Interviewer: How does a nanobody cover a site that mixes greasy side chains with both positive and negative charges? The target is an ABM domain-containing protein from Pacificibacter.

Target: MKNIQIVETVTFRSFAGGNPQAVAQASNAMTPFLVRQTGFISRRLPVGDDGIWLDHVQWANMDAAQAAAKAISSAPKAETLLALIDIQSATMRHDTLINAQAT

Starting nanobody: EVQLQESGGGLVQAGGSLRLSCAASGRTSGVYFTGWFRQAPGKEREFVAEIDVFGGSIYYADSVKGRFTISRDNAKNTVYLQMNSLKPEDTAVYYCAAQRLRSDDYDYWGQGTQVTVSS

Computed backbone of the complex, before any changes:
Amino acid sequence: MKNIQIVETVTFRSFAGGNPQAVAQASNAMTPFLVRQTGFISRRLPVGDDGIWLDHVQWANMDAAQAAAKAISSAPKAETLLALIDIQSATMRHDTLINAQAT
Amino acid sequence: EVQLQESGGGLVQAGGSLRLSCAASGRTSGVYFTGWFRQAPGKEREFVAEIDVFGGSIYYADSVKGRFTISRDNAKNTVYLQMNSLKPEDTAVYYCAAQRLRSDDYDYWGQGTQVTVSS
């Protein structure tokens, strides 16, 4: 069965000392692309005191996450966001969502 | 401009293994997918595998699933293709290619490396 929800996380540092306003703005600019992707559920982008960002995206299933990854090369604002990410610091995971509660 | 250099090709007996490397240099910023393609004599070039810049999105042609593994080492700007259980049908020139953001196509190509699998 292919309805197992997936959490996609990318942890990373930003370039040039990590202007958090620039990262937040570039991330928010991706919202129109993301909300149009089939199977998109939610996104959160916290940053820790150590300067590590965690881009947390919830997808309806792995096929949805993979289709979005293929589409991102044509997303209008992806280049601006990617330019702020130190790729050598980045780690991506796809994990099965076992349990979730929200208020 | 991004430049790609393949290495690791050679002659191997059927059932054997090889690992190809694709070293990227130059303007690597903005490359989103890196992939492997192959072309046998007299045949069309065909897709083999691709991996995104984060290493999280990976796709294989059906003909190589379970036998080939693509991976990357971003510290070295290098993408690898581990080829196991090789068959004579895998004989081809293998090309590394890169797709940048805002492009629909693989526009950057290496020179190719020959893989020959003897029976």

Designer: Initially, binder F54 in CDR2 lies against target V10, L82, I85, I87, A90 and M92. Binder E50 and R102 pair with target K70 and E79, respectively. Numbering is sequential along each chain. All structures and binding outcomes here are computer predictions, not measurements.

Interviewer: Does D52N, in CDR2, cost us any binding?

Designer: No, it gains predicted binding and becomes the parent sequence. Either residue only grazes target M92, but binder Y59 now meets target K70. Removing the charge may help the loop settle.

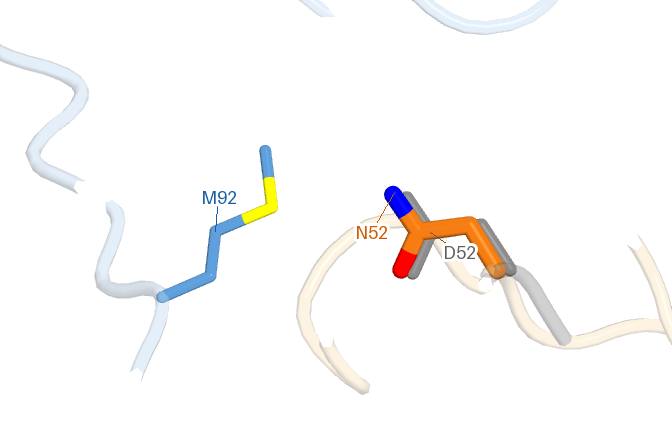
D52N near target M92, with the old side chain gray, the new one orange and target residues blue. Throughout, dashed lines are the polar contacts of just the one model drawn; the discussion ignores those that don't recur across predictions.

Interviewer: True or false: G30Q+Y32L+F54Y would outperform the parent sequence.

Designer: False, it is predicted to underperform. In CDR1, Q30 gains a hydrogen bond to target E79 and L32 adds target S73, but Y54 loses target L82. A hydroxyl may suit that greasy patch poorly, though no mutation is isolated.

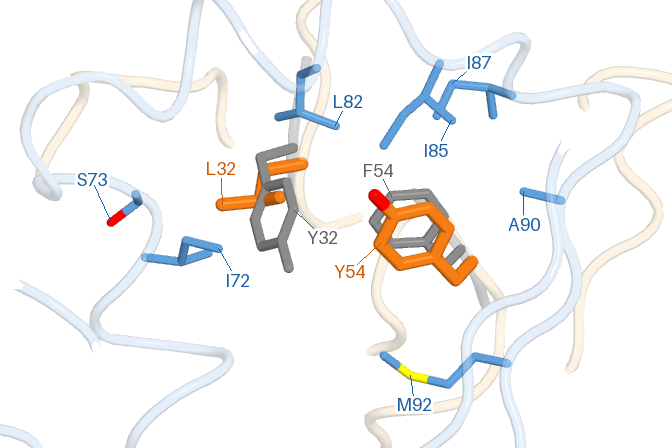
F54Y and Y32L beside target I72, S73, L82 and I87.

Interviewer: Is G56T, in CDR2, worth pursuing?

Designer: Not for binding, which is predicted to stay about level. Threonine trades glycine's backbone hydrogen bond with target H94 for packing against target E8 and M92. Binder Y32 gains contacts while F54 and R102 each lose one, perhaps cancelling out.

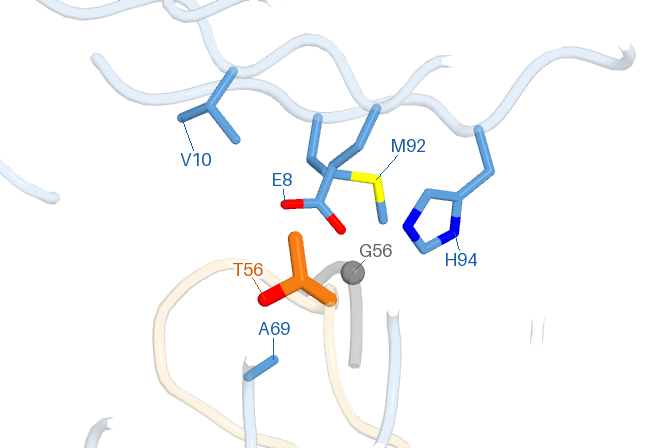
G56T near target E8, M92 and H94.

Interviewer: Does the F54W variant bind more tightly?

Designer: No, predicted binding is far weaker. Tryptophan keeps most of phenylalanine's partners but loses target I87. The larger ring probably fits the patch badly.

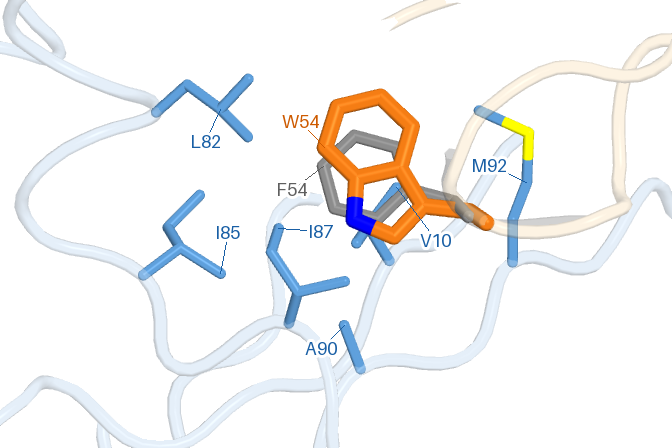
F54W among target V10, L82, I87 and M92.

Interviewer: If Q99S, in CDR3, were the only difference, would binding remain the same?

Designer: No, it is expected to decrease. Glutamine merely brushes target S73, serine makes no lasting contact, and binder R102 loses its hydrogen bond to target P76. Glutamine may support the loop's shape.

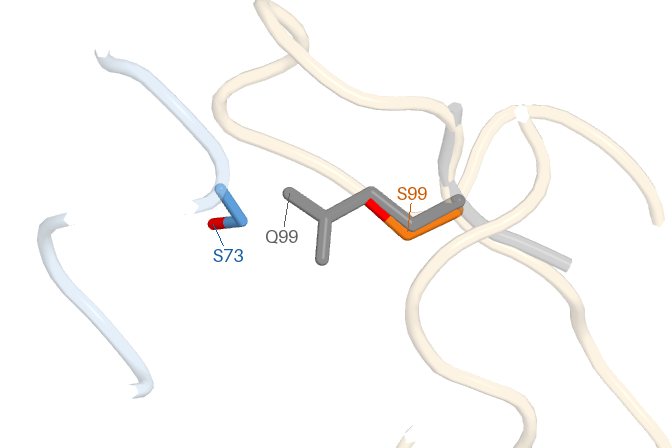
Q99S near target S73.

Interviewer: Does F54E+Y59G+R102H reduce affinity?

Designer: Yes, predicted affinity falls sharply, and the binder cannot be placed reliably. The mutations put a charge at the hydrophobic patch, remove the ring against target Q66 and K70, and take away the arginine paired with target E79. Any could contribute.

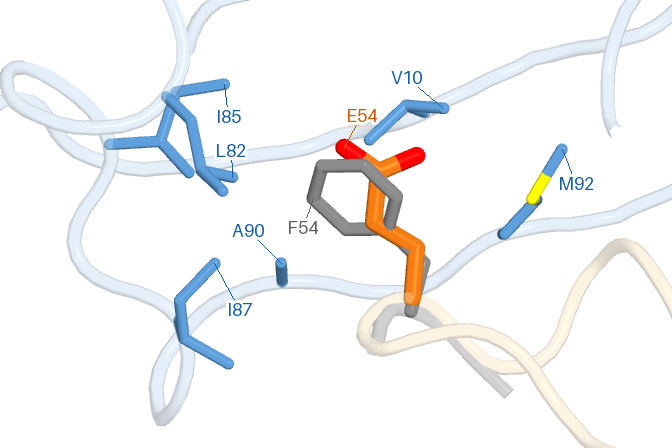
F54E, laid onto the earlier design's pose, near target V10, L82 and M92.

Interviewer: Does N52Y+G56S+Y59L cost us anything?

Designer: Yes, much of the predicted binding is lost, with no dependable pose to inspect. A bulky tyrosine where asparagine just reached target M92 might crowd CDR2, but three simultaneous mutations leave the cause open.

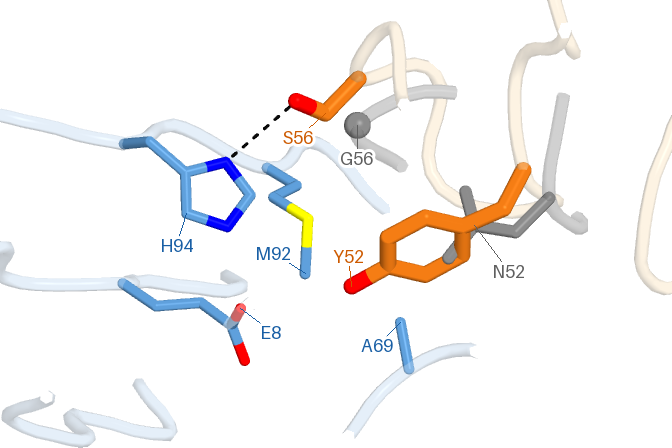
G56S and N52Y near target E8, A69, M92 and H94.

Interviewer: True or false: N52D+V53L+G56S would beat the parent sequence.

Designer: False, it falls far behind in the predictions. L53 adds target L82 to valine's contact with I87, and S56 meets target M92, but binder F54 loses target I85 and binder Y59 stops packing against target Q66. Restoring aspartate undoes the earlier gain, and leucine may displace its neighbors.

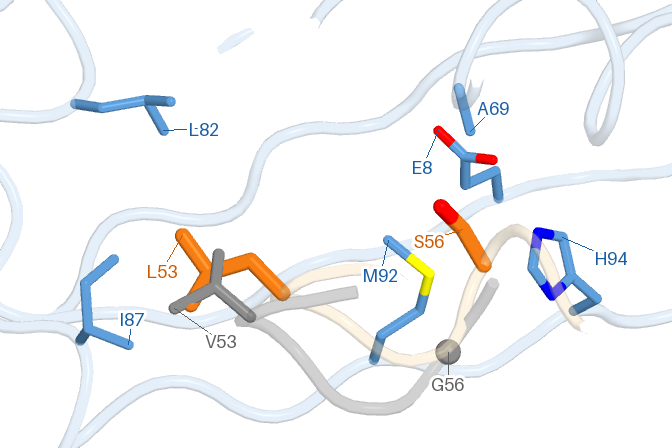
G56S and V53L near target L82, I87, M92 and H94.

Interviewer: Is R102N, in CDR3, worth pursuing?

Designer: Not for binding; the prediction hardly moves. Asparagine keeps the backbone hydrogen bond with target S73, drops the one to P76, and replaces the E79 salt bridge with a hydrogen bond. A neutral donor apparently suffices.

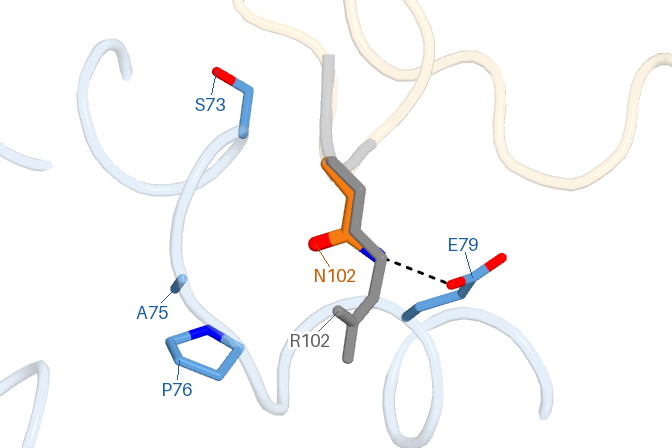
R102N beside target S73, P76 and E79.

Interviewer: Does the V53E variant bind more tightly?

Designer: No, modelled binding is weaker. Glutamate still touches target I87, but binder N74 loses that residue and binder L101 loses target A78. A carboxylate against a hydrocarbon side chain probably sheds water without compensation.

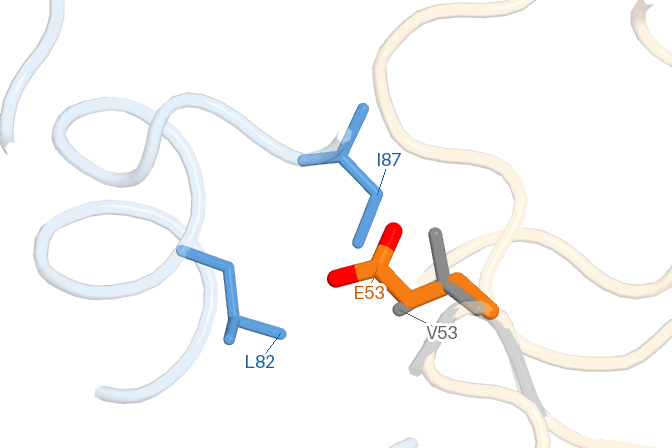
V53E near target L82 and I87.

Interviewer: With Y59S as the only difference, would binding remain the same?

Designer: Yes, it is predicted to stay about the same. Serine gives up tyrosine's contacts with target Q66 and K70, while binder S103 gains a backbone hydrogen bond to target S73. The ring seems dispensable here.

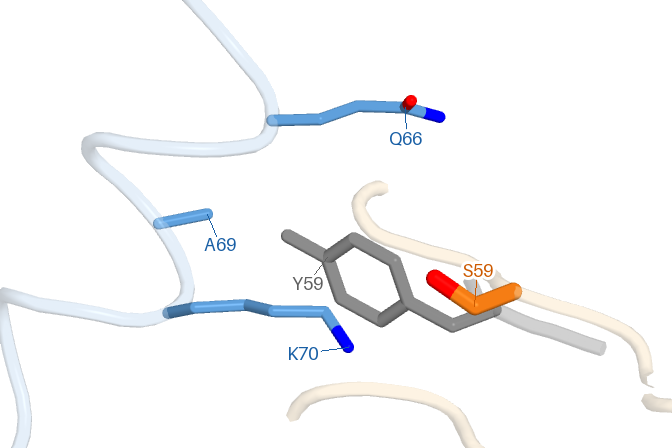
Y59S near target Q66, A69 and K70.

Interviewer: Does G56S alone reduce affinity?

Designer: No, it raises predicted affinity and joins D52N in the parent sequence. Serine exchanges the bond with target H94 for packing on M92, and binder Y32 gains target A69 and S73. Threonine does much the same, but serine preserves binder F54's contact with M92, perhaps because it is smaller. So the setbacks in the two earlier rounds containing G56S likely involve its companions.

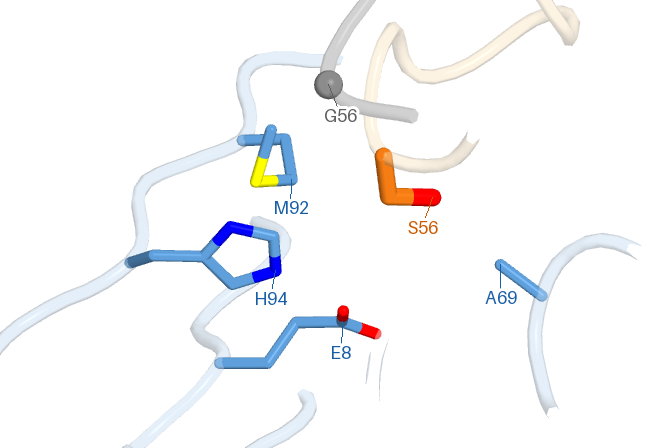
G56S near target E8, A69, M92 and H94.

Interviewer: Does F33I+F54L+R100V cost us binding?

Designer: No, predicted binding improves, and all three enter the parent sequence. I33 in CDR1 loosens its hold on target K70 and S73, L54 retains only target V10, and position 100 in CDR3 has no stable contact before or after. Binder S57 gains target K70, and binder Y59 bonds to target A67's backbone. Smaller side chains may let CDR2 reseat, but no single mutation can take the credit.

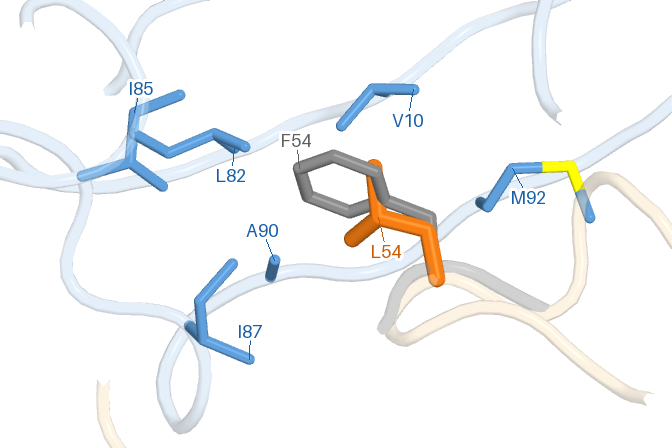
F54L beside target V10, L82, I87 and M92.

Interviewer: True or false: D105R would outperform the parent sequence.

Designer: False, the two are predicted to roughly tie. Neither residue at this CDR3 position engages the target, which may be why reversing the charge matters little.

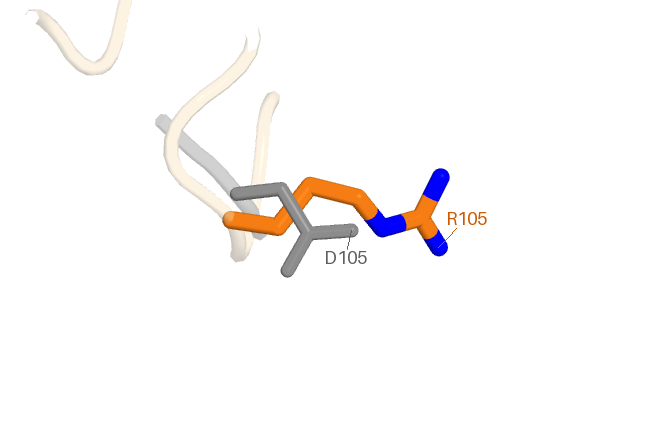
D105R, with no target residue close enough to be drawn.

Interviewer: Is Y32V+S56N+L101E worth pursuing?

Designer: No, it is predicted to bind far worse, and no credible pose emerges. Valine removes a ring spanning target A69, I72, S73 and L82, asparagine enlarges the residue at target M92, and glutamate brings like charge toward target E79. Their effects cannot be separated.

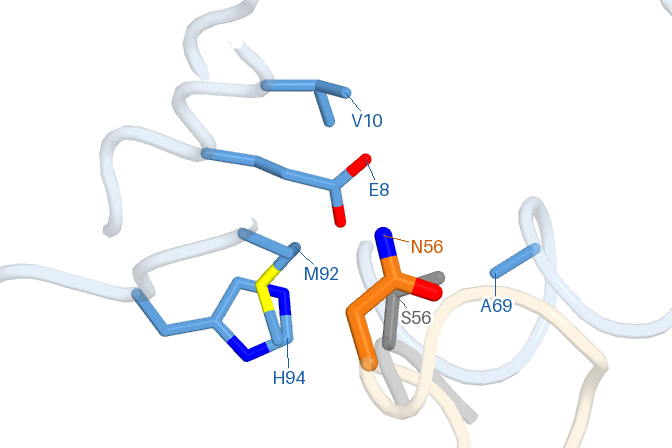
S56N, laid onto the earlier design's pose, near target E8, A69 and M92.

Interviewer: Does the L101Y variant bind more tightly?

Designer: No, computed binding is much weaker. Tyrosine keeps leucine's contacts with target S73, E79 and L82, adds A78, and hydrogen-bonds to the backbones of target A75 and E79. Those gains don't explain the drop; the ring may be too bulky.

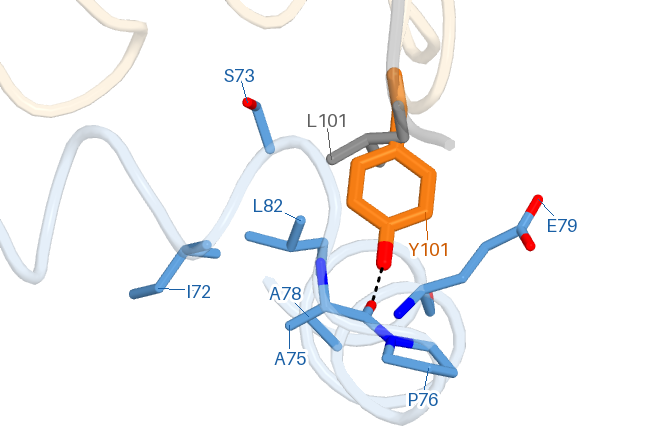
L101Y among target S73, A75, A78, E79 and L82.

Interviewer: If S57H, in CDR2, were the only difference, would binding hold?

Designer: No, it is expected to decrease. Histidine keeps serine's contacts with target Q66, A69 and K70, but binder Y59 loses target A67 and K70, suggesting crowding.

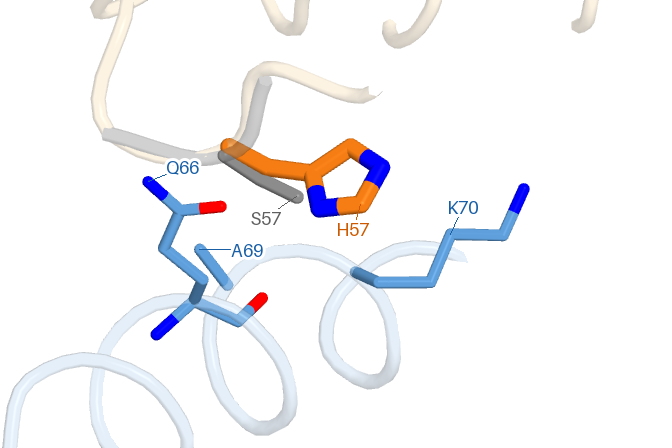
S57H beside target Q66, A69 and K70.

Interviewer: Which design comes out best?

Designer: The one carrying F33I+D52N+F54L+G56S+R100V. Its predicted binding is far better than the start's, and its interface is modelled with confidence.

Final nanobody: EVQLQESGGGLVQAGGSLRLSCAASGRTSGVYITGWFRQAPGKEREFVAEINVLGSSIYYADSVKGRFTISRDNAKNTVYLQMNSLKPEDTAVYYCAAQVLRSDDYDYWGQGTQVTVSS

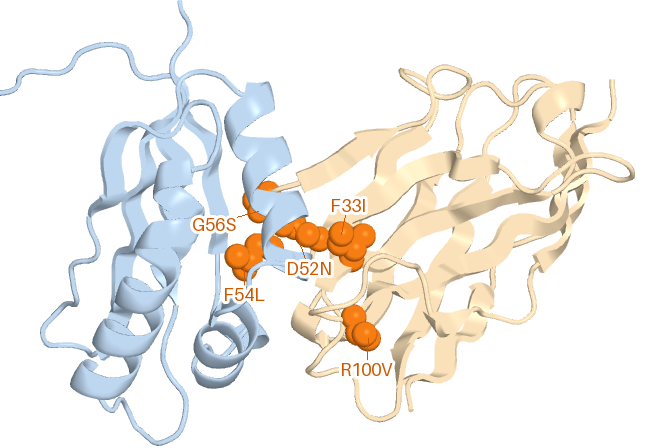
The final complex, with the target pale blue, the binder pale orange and side chains that differ from the start as orange spheres.

Interviewer: What does this target want from a binder?

Designer: The predictions favor modestly sized nonpolar residues at binder positions 53, 54 and 101, facing target I87, V10 and L82, respectively. They favor serines at binder 56, against target M92, and 57, against the helix around target K70, with asparagine at 52 and glutamine at 99. Binder Y32 spans the helical face and E50 pairs with target K70, though neither is varied alone. Binder 102 can offer target E79 either a charge or a neutral donor, while 59 and 105 appear tolerant.

They disfavor an acid at binder 53, tryptophan at 54, histidine at 57 and tyrosine at 101. Fit appears to matter more here than added contacts.